# Fitting a nanobody to an acidic surface with nonpolar patches

A surface that mixes acidic and nonpolar side chains poses a chemical problem: a binder must cover the oily patches without stranding charges away from water. Our example is the regulator of ribonuclease activity B domain-containing protein from Demequina, where the site spans a sheet and neighboring loops.

Target sequence: MGLFSSLTGGRRKRVEPYGLWSDDAEQLERFVERGGAAEVPRDSEFSVSFSKEEAAREAGKALAEQRMRGELVAPSHGVDEWSILIYGRDQPLVPDFLRETVDMVERVAAEHGGEYEGWVAMYTAQEKAEWGVEPLFED

Starting nanobody: EVQLQASGGGLVQAGGSLRLSCAASRSNRLFYAYGWYRQAPGKQRELVASITNEGTTKYPDSVKGRFAISRDNAENTVYLQMNSLKPEDTAVYYCNTESRFGDQFWGQGTQVTVSS

Predicted starting complex, target first:
Amino acid sequence: MGLFSSLTGGRRKRVEPYGLWSDDAEQLERFVERGGAAEVPRDSEFSVSFSKEEAAREAGKALAEQRMRGELVAPSHGVDEWSILIYGRDQPLVPDFLRETVDMVERVAAEHGGEYEGWVAMYTAQEKAEWGVEPLFED
Amino acid sequence: EVQLQASGGGLVQAGGSLRLSCAASRSNRLFYAYGWYRQAPGKQRELVASITNEGTTKYPDSVKGRFAISRDNAENTVYLQMNSLKPEDTAVYYCNTESRFGDQFWGQGTQVTVSS
Repeated sequence: MGLFSSLTGGRRKRVEPYGLWSDDAEQLERFVERGGAAEVPRDSEFSVSFSKEEAAREAGKALAEQRMRGELVAPSHGVDEWSILIYGRDQPLVPDFLRETVDMVERVAAEHGGEYEGWVAMYTAQEKAEWGVEPLFED
Repeated sequence: EVQLQASGGGLVQAGGSLRLSCAASRSNRLFYAYGWYRQAPGKQRELVASITNEGTTKYPDSVKGRFAISRDNAENTVYLQMNSLKPEDTAVYYCNTESRFGDQFWGQGTQVTVSS
């Protein structure tokens, strides 16, 4: 029933049965289609952004209170906003992990005037070896 | 999720030039490099240019000296300048971006056709 996730009107939708945002669900599906074994634990990274340093620092404190591990990154190299990179260490990319983490980081970002920017996840060396597309840079 | 929009393809005579653009919907700290790939019918997608956030570039020998990648941070746009085009350069060109984990995000392709 993937058709429910095809809407593109600029608004995200929750999709059943996972309760993920539709774009996150589509991203997970692409990860699996490219050979990612979602149940295998791996590192992941989530980003939230803020226009002001003070907002980012307060959000960082709130995320730390929720036991999230992260790094505050100042504007640089074409990224105009303050960012927090939140790390998912050795976690499977199952919907419960993704939904819980996205909901947490998006809520904290919104409470401080920021925005959730998305996530990325590590492919294992075995998974990458089966691609056949040269990466932009070395691991 | 970042959205990438590639444009600027078209029909050009051999020896001509073309500039492709890849607009990112927003700047994003998750992605550390941008690149252009191409895919001709029946062939694998191949890298033709890459640029890091710091400005380091790479090219395969097949396009070195003819293609130049550049980045406009103010416009969130990456360009591919293609000079001295050959019929062999005919392909669909795709831009992408990668995280430091190698997770890749792709734009829609734009067709480049080089006639003799």

Numbering runs sequentially along each chain, without an antibody scheme, and CDR1 to CDR3 are the nanobody's binding loops. Nothing here is measured: the structures are predicted, and every effect on binding reflects how a model judges the interface. Each step makes its replacements in the best design so far and is compared with it.

## 1. What do lysine 99, glutamate 100 and isoleucine 105 do together?

Changing serine 99 to lysine, arginine 100 to glutamate and phenylalanine 105 to isoleucine, all in CDR3, is predicted to weaken binding greatly. Originally, Ser99 and Phe105 rest against the target's Val120, Phe105 also meets Gln27, and Arg100 forms a salt bridge with Glu45. The variant cannot be placed reliably. Charge repulsion from Glu45 is a plausible cause, but no single replacement can be blamed.

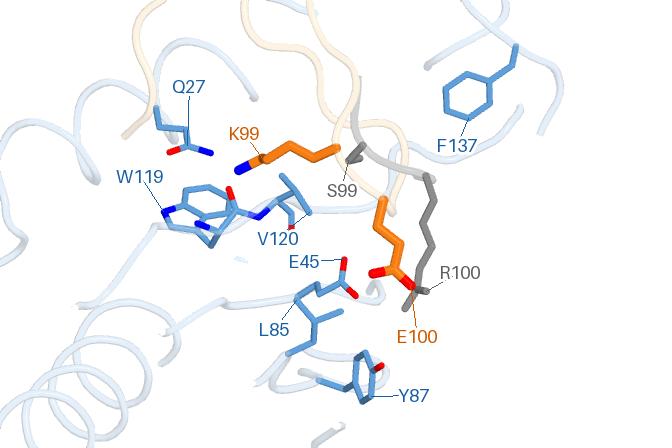
Arginine 100 to glutamate and serine 99 to lysine, overlaid on the earlier pose near Glu45 and Val120, with old side chains gray, new ones orange and target residues blue. These views use one predicted model apiece and draw its polar contacts as dashes; the text goes by what most predictions agree on, which may be fewer bonds.

## 2. How does isoleucine compare with leucine at position 30?

With leucine 30 changed to isoleucine in CDR1, computed binding goes down sharply. Leu30 nestles against the target's sheet at Glu45, Ser47, Gly118, Trp119 and Val120, whereas the variant finds no convincing pose. Isoleucine is equally large but branches nearer the backbone, so shape probably matters here.

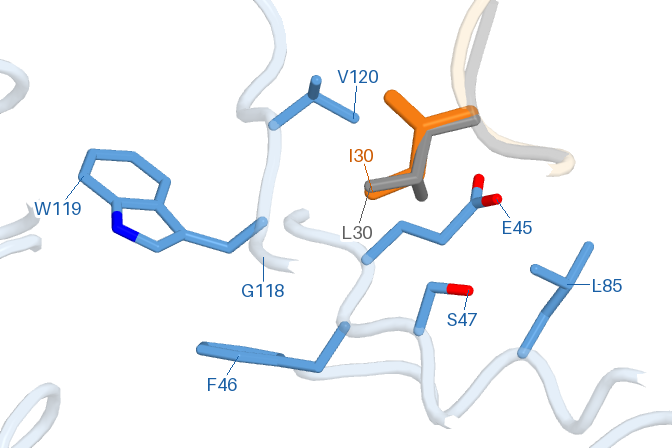
Leucine 30 to isoleucine, beside the target's Glu45, Ser47, Trp119 and Val120.

## 3. What does arginine do at position 102?

Glycine 102 to arginine, in CDR3, is predicted to strengthen binding. Glycine only grazes the target's Trp131. Arginine lies against Pro135, hydrogen-bonds to the Phe137 backbone and forms a salt bridge with Asp139. Its reach and charge appear to suit this acidic loop, although contacts also shift elsewhere. This becomes the best design so far.

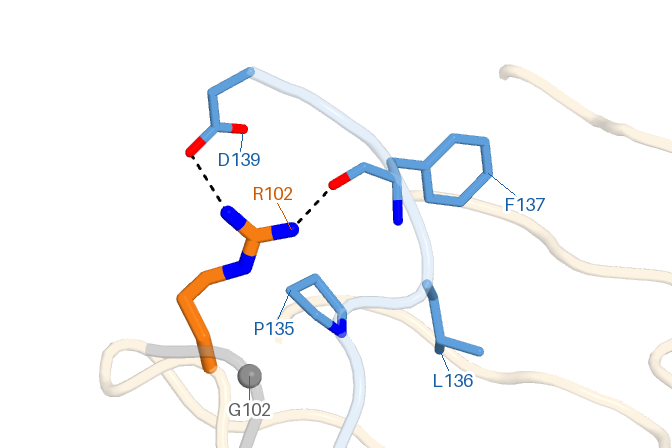
Glycine 102 to arginine near the target's Pro135, Phe137 and Asp139, with the old binder overlaid on the new pose.

## 4. How does lysine compare with arginine at position 100?

Arginine 100 to lysine, in CDR3, is predicted to be tolerated, with no clear gain. Arg100 now pairs with the target's Glu45 and Glu71, and lysine keeps the Glu45 salt bridge. The link to Glu71 therefore seems dispensable. Arginine stays.

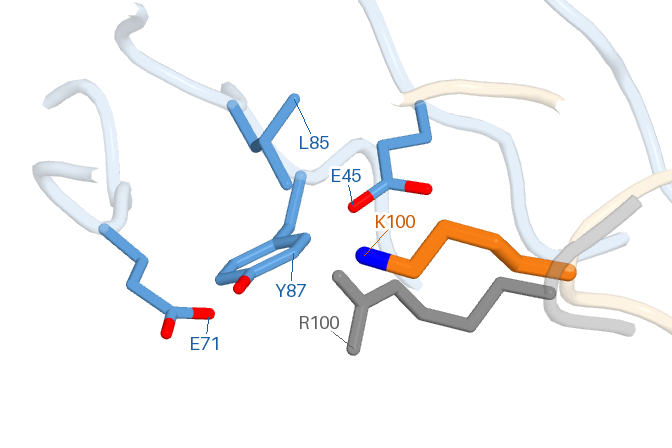
Arginine 100 to lysine, near the target's Glu45 and Glu71.

## 5. What happens with isoleucine at position 33?

The calculation strongly disfavors alanine 33 to isoleucine in CDR1. Alanine's methyl group sits against the target's Phe137, and with isoleucine no dependable pose emerges. The likely explanation is too little room for a branched side chain.

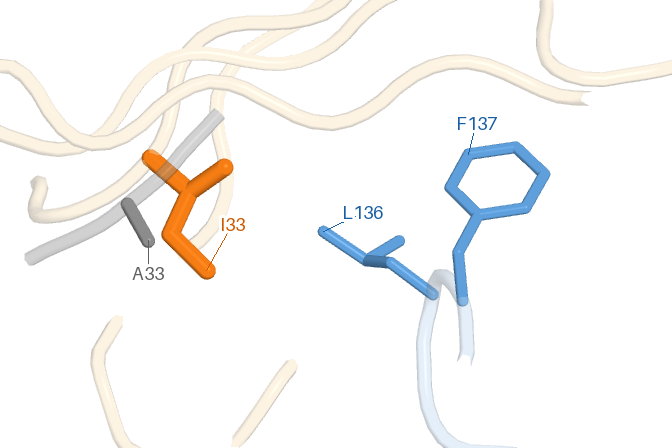
Alanine 33 to isoleucine, beside the target's Leu136 and Phe137.

## 6. And with isoleucine at position 52?

Threonine 52 to isoleucine, in CDR2, leaves computed binding about the same. Both side chains touch the target's Phe137, so a more nonpolar surface here apparently adds little. Threonine stays.

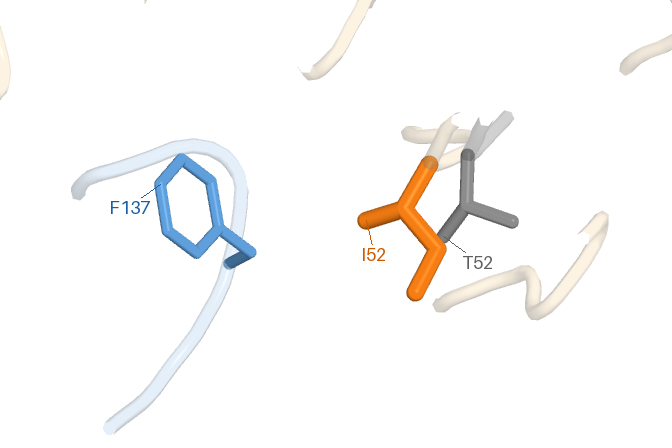
Threonine 52 to isoleucine, next to the target's Phe137.

## 7. What does valine do at position 34?

Tyrosine 34 to valine, in CDR1, ranks far worse. Either residue merely brushes the target's Leu136, so the contacts do not explain the drop. The ring may instead support the nanobody's own loop structure.

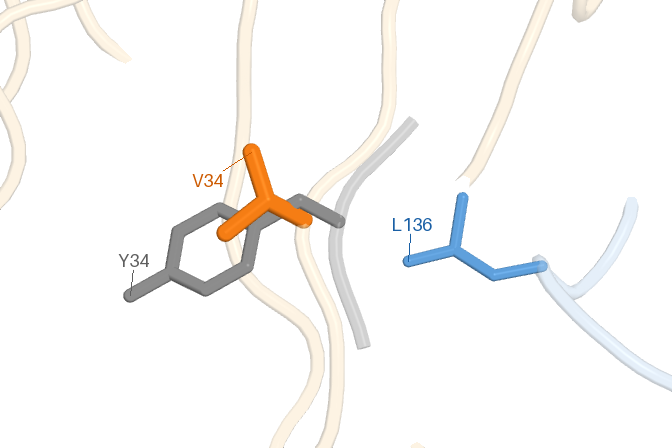
Tyrosine 34 to valine, near the target's Leu136.

## 8. What do phenylalanine 28, threonine 31 and tyrosine 101 do together?

Asparagine 28 to phenylalanine and phenylalanine 31 to threonine in CDR1, with phenylalanine 101 to tyrosine in CDR3, are together predicted to be advantageous. Asn28 has no lasting contact at this stage, while Phe28 lies over the target's Glu117 and Gly118. Thr31 gives up Phe31's contact with Val120. Tyr101 covers the same patch as Phe101, from Asp43 to Glu45 and Val120 to Met122.

A ring can lie close over glycine, which has no side chain, but this step cannot assign credit. All three replacements are carried forward.

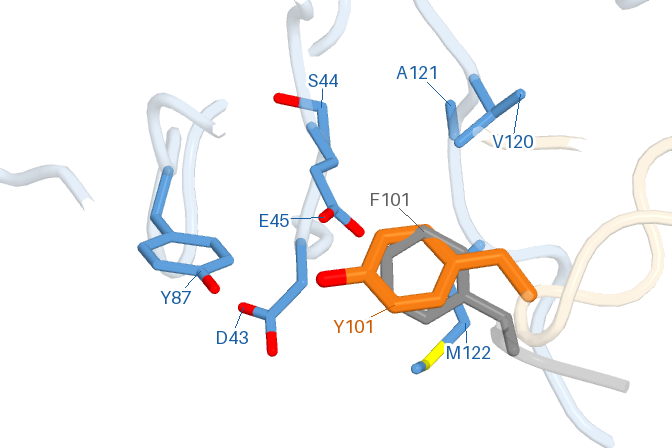
Phenylalanine 101 to tyrosine, among the target's Asp43, Ser44, Glu45, Val120, Ala121 and Met122.

## 9. How does arginine compare with lysine at position 58?

Computed binding hardly moves when lysine 58 is changed to arginine in CDR2. Both form salt bridges with the target's Glu134 and Glu138 and hydrogen-bond to the Pro135 backbone. Arginine also reaches the Leu136 backbone, yet either positive group seems sufficient. Lysine stays.

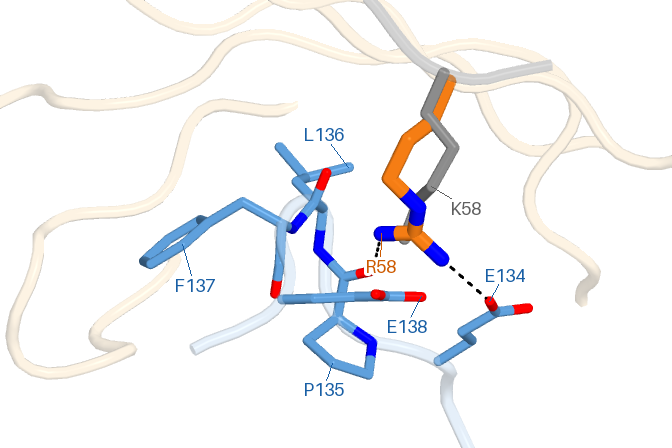
Lysine 58 to arginine, by the target's loop from Glu134 to Glu138.

## 10. What difference does the hydroxyl at position 101 make?

Reverting tyrosine 101 to phenylalanine in CDR3 ranks about the same. Both rings cover the same target residues, including Glu45 and Val120. The hydroxyl seems unimportant, which suggests that the gain in step 8 comes from position 28, position 31 or both. Tyr101 remains.

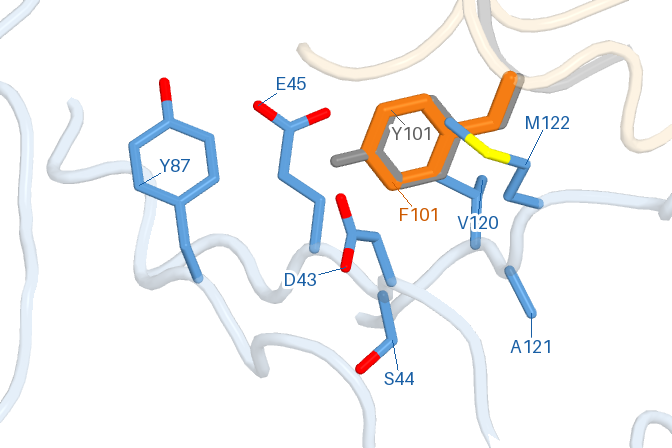
Tyrosine 101 to phenylalanine, beside the target's Asp43, Glu45, Val120 and Met122.

## 11. What does glycine do at position 34?

Tyrosine 34 to glycine, in CDR1, is predicted to be very damaging. Tyrosine's contact with the target's Leu136 is marginal, yet the variant has no reliable pose. Together with the valine result, this suggests that the large ring helps hold the nanobody's binding surface in shape.

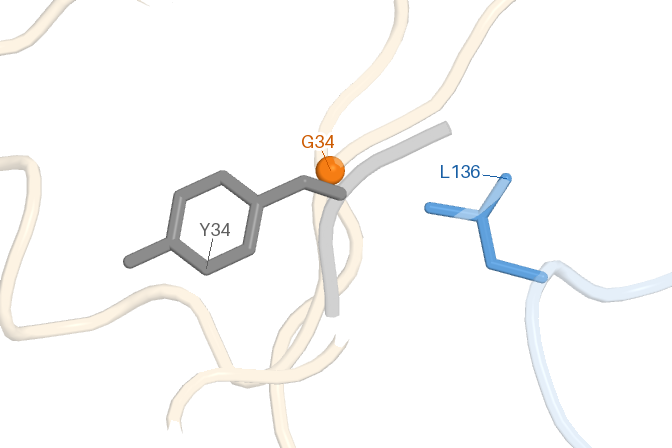
Tyrosine 34 to glycine, near the target's Leu136.

## 12. What happens with serine at position 105?

Phenylalanine 105 to serine, in CDR3, is favored by the calculation. Phenylalanine leans on the target's Val120, while serine makes no persistent contact, so the contacts offer no reason for the gain. A smaller residue may let the loop settle more easily. Ser105 joins the best design so far.

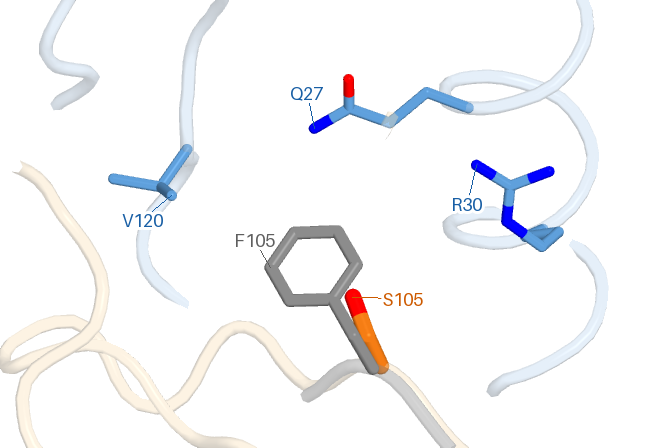
Phenylalanine 105 to serine, near the target's Gln27, Arg30 and Val120.

## 13. What happens with aspartate at position 104?

Computed binding goes down steeply with glutamine 104 changed to aspartate in CDR3. Glutamine only skims the target's Arg34 and Trp131, and aspartate has no stable contact. Elsewhere, the nanobody's Glu98 loses its contact with Phe137, and its Asp103 loses a hydrogen bond to the Ala121 backbone. The replacement may disturb the loop, perhaps by putting another negative charge beside Asp103.

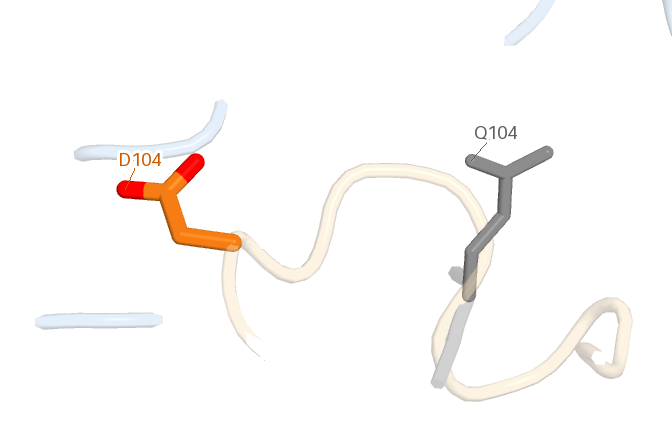
Glutamine 104 to aspartate, with the old binder overlaid on the new pose and no target residue near enough to draw.

## 14. What does serine do at position 33?

Alanine 33 to serine, in CDR1, is predicted to weaken binding greatly. Alanine now touches the target's Leu136 and Phe137, but serine retains only Phe137, and the nanobody's Lys58 loses its salt bridge to Glu138. Given the isoleucine result, this spot seems to need a side chain that is both small and nonpolar.

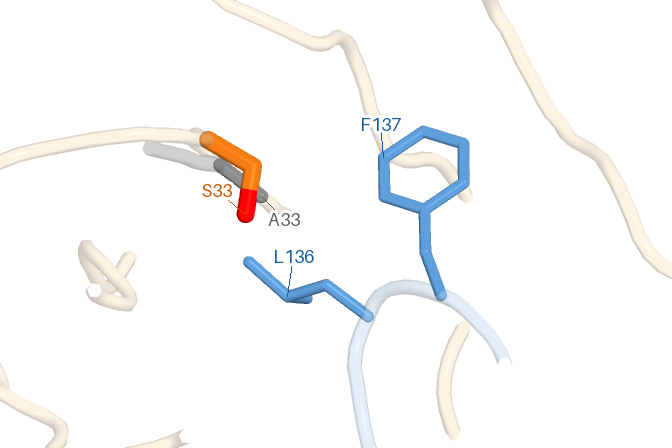
Alanine 33 to serine, beside the target's Leu136 and Phe137.

## 15. How does glycine compare with arginine at position 102 now?

Returning arginine 102 to glycine in CDR3 ranks worse. Arginine lies along the target's Lys128, Trp131 and Phe137, hydrogen-bonds to the Phe137 backbone and pairs with Asp139. Glycine only brushes Tyr123 and Trp131. As step 3 suggests, arginine's contacts seem valuable, even with the like charge of Lys128 nearby.

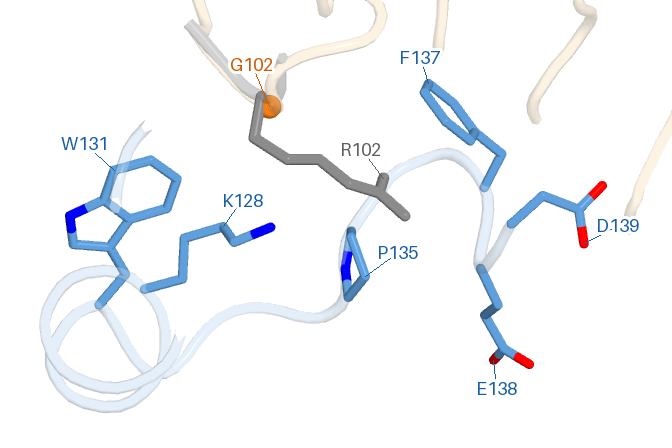
Arginine 102 to glycine, near the target's Lys128, Trp131, Phe137 and Asp139.

## 16. How does glutamate compare with aspartate at position 103?

Aspartate 103 to glutamate, in CDR3, is predicted to be neutral. Both touch the target's Val120 and Tyr123 and hydrogen-bond to the Ala121 backbone. The longer glutamate adds a hydrogen bond to Gln27 without evident benefit, so aspartate stays.

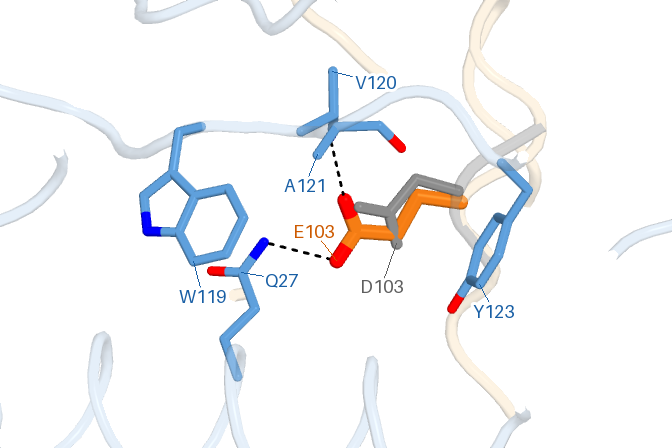
Aspartate 103 to glutamate, among the target's Gln27, Val120, Ala121 and Tyr123.

## What does this target want from a binder?

The best design overall comes from step 12 and carries Phe28, Thr31, Tyr101, Arg102 and Ser105. It ranks far better than the start, and its interface is predicted with confidence.

Final nanobody: EVQLQASGGGLVQAGGSLRLSCAASRSFRLTYAYGWYRQAPGKQRELVASITNEGTTKYPDSVKGRFAISRDNAENTVYLQMNSLKPEDTAVYYCNTESRYRDQSWGQGTQVTVSS

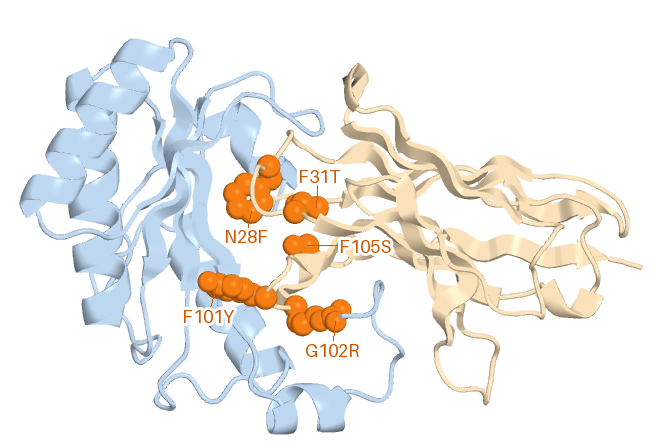
The final complex, with the target pale blue, the binder pale orange and side chains that differ from the start as orange spheres.

Against the target's sheet, the predictions favor leucine at nanobody position 30 and accept either phenylalanine or tyrosine at 101. Phe28 and Thr31 are supported only in combination. The nanobody's Arg29 also grips the region from Val73 to Leu85, though no replacement tests it.

Along the target's loop from Glu134 to Asp139, the predictions favor a small nonpolar center with positive charges around it: the nanobody's Ala33 against Leu136 and Phe137, its Arg102 reaching Asp139, and lysine or arginine at 58 between Glu134 and Glu138. They also favor keeping the nanobody's Tyr34 and Gln104, despite their slight contact, and prefer serine to phenylalanine at 105.

The changes they disfavor are isoleucine at 30, added bulk or polarity at 33, a small residue at 34, glycine at 102, aspartate at 104, and the combination of Lys99, Glu100 and Ile105.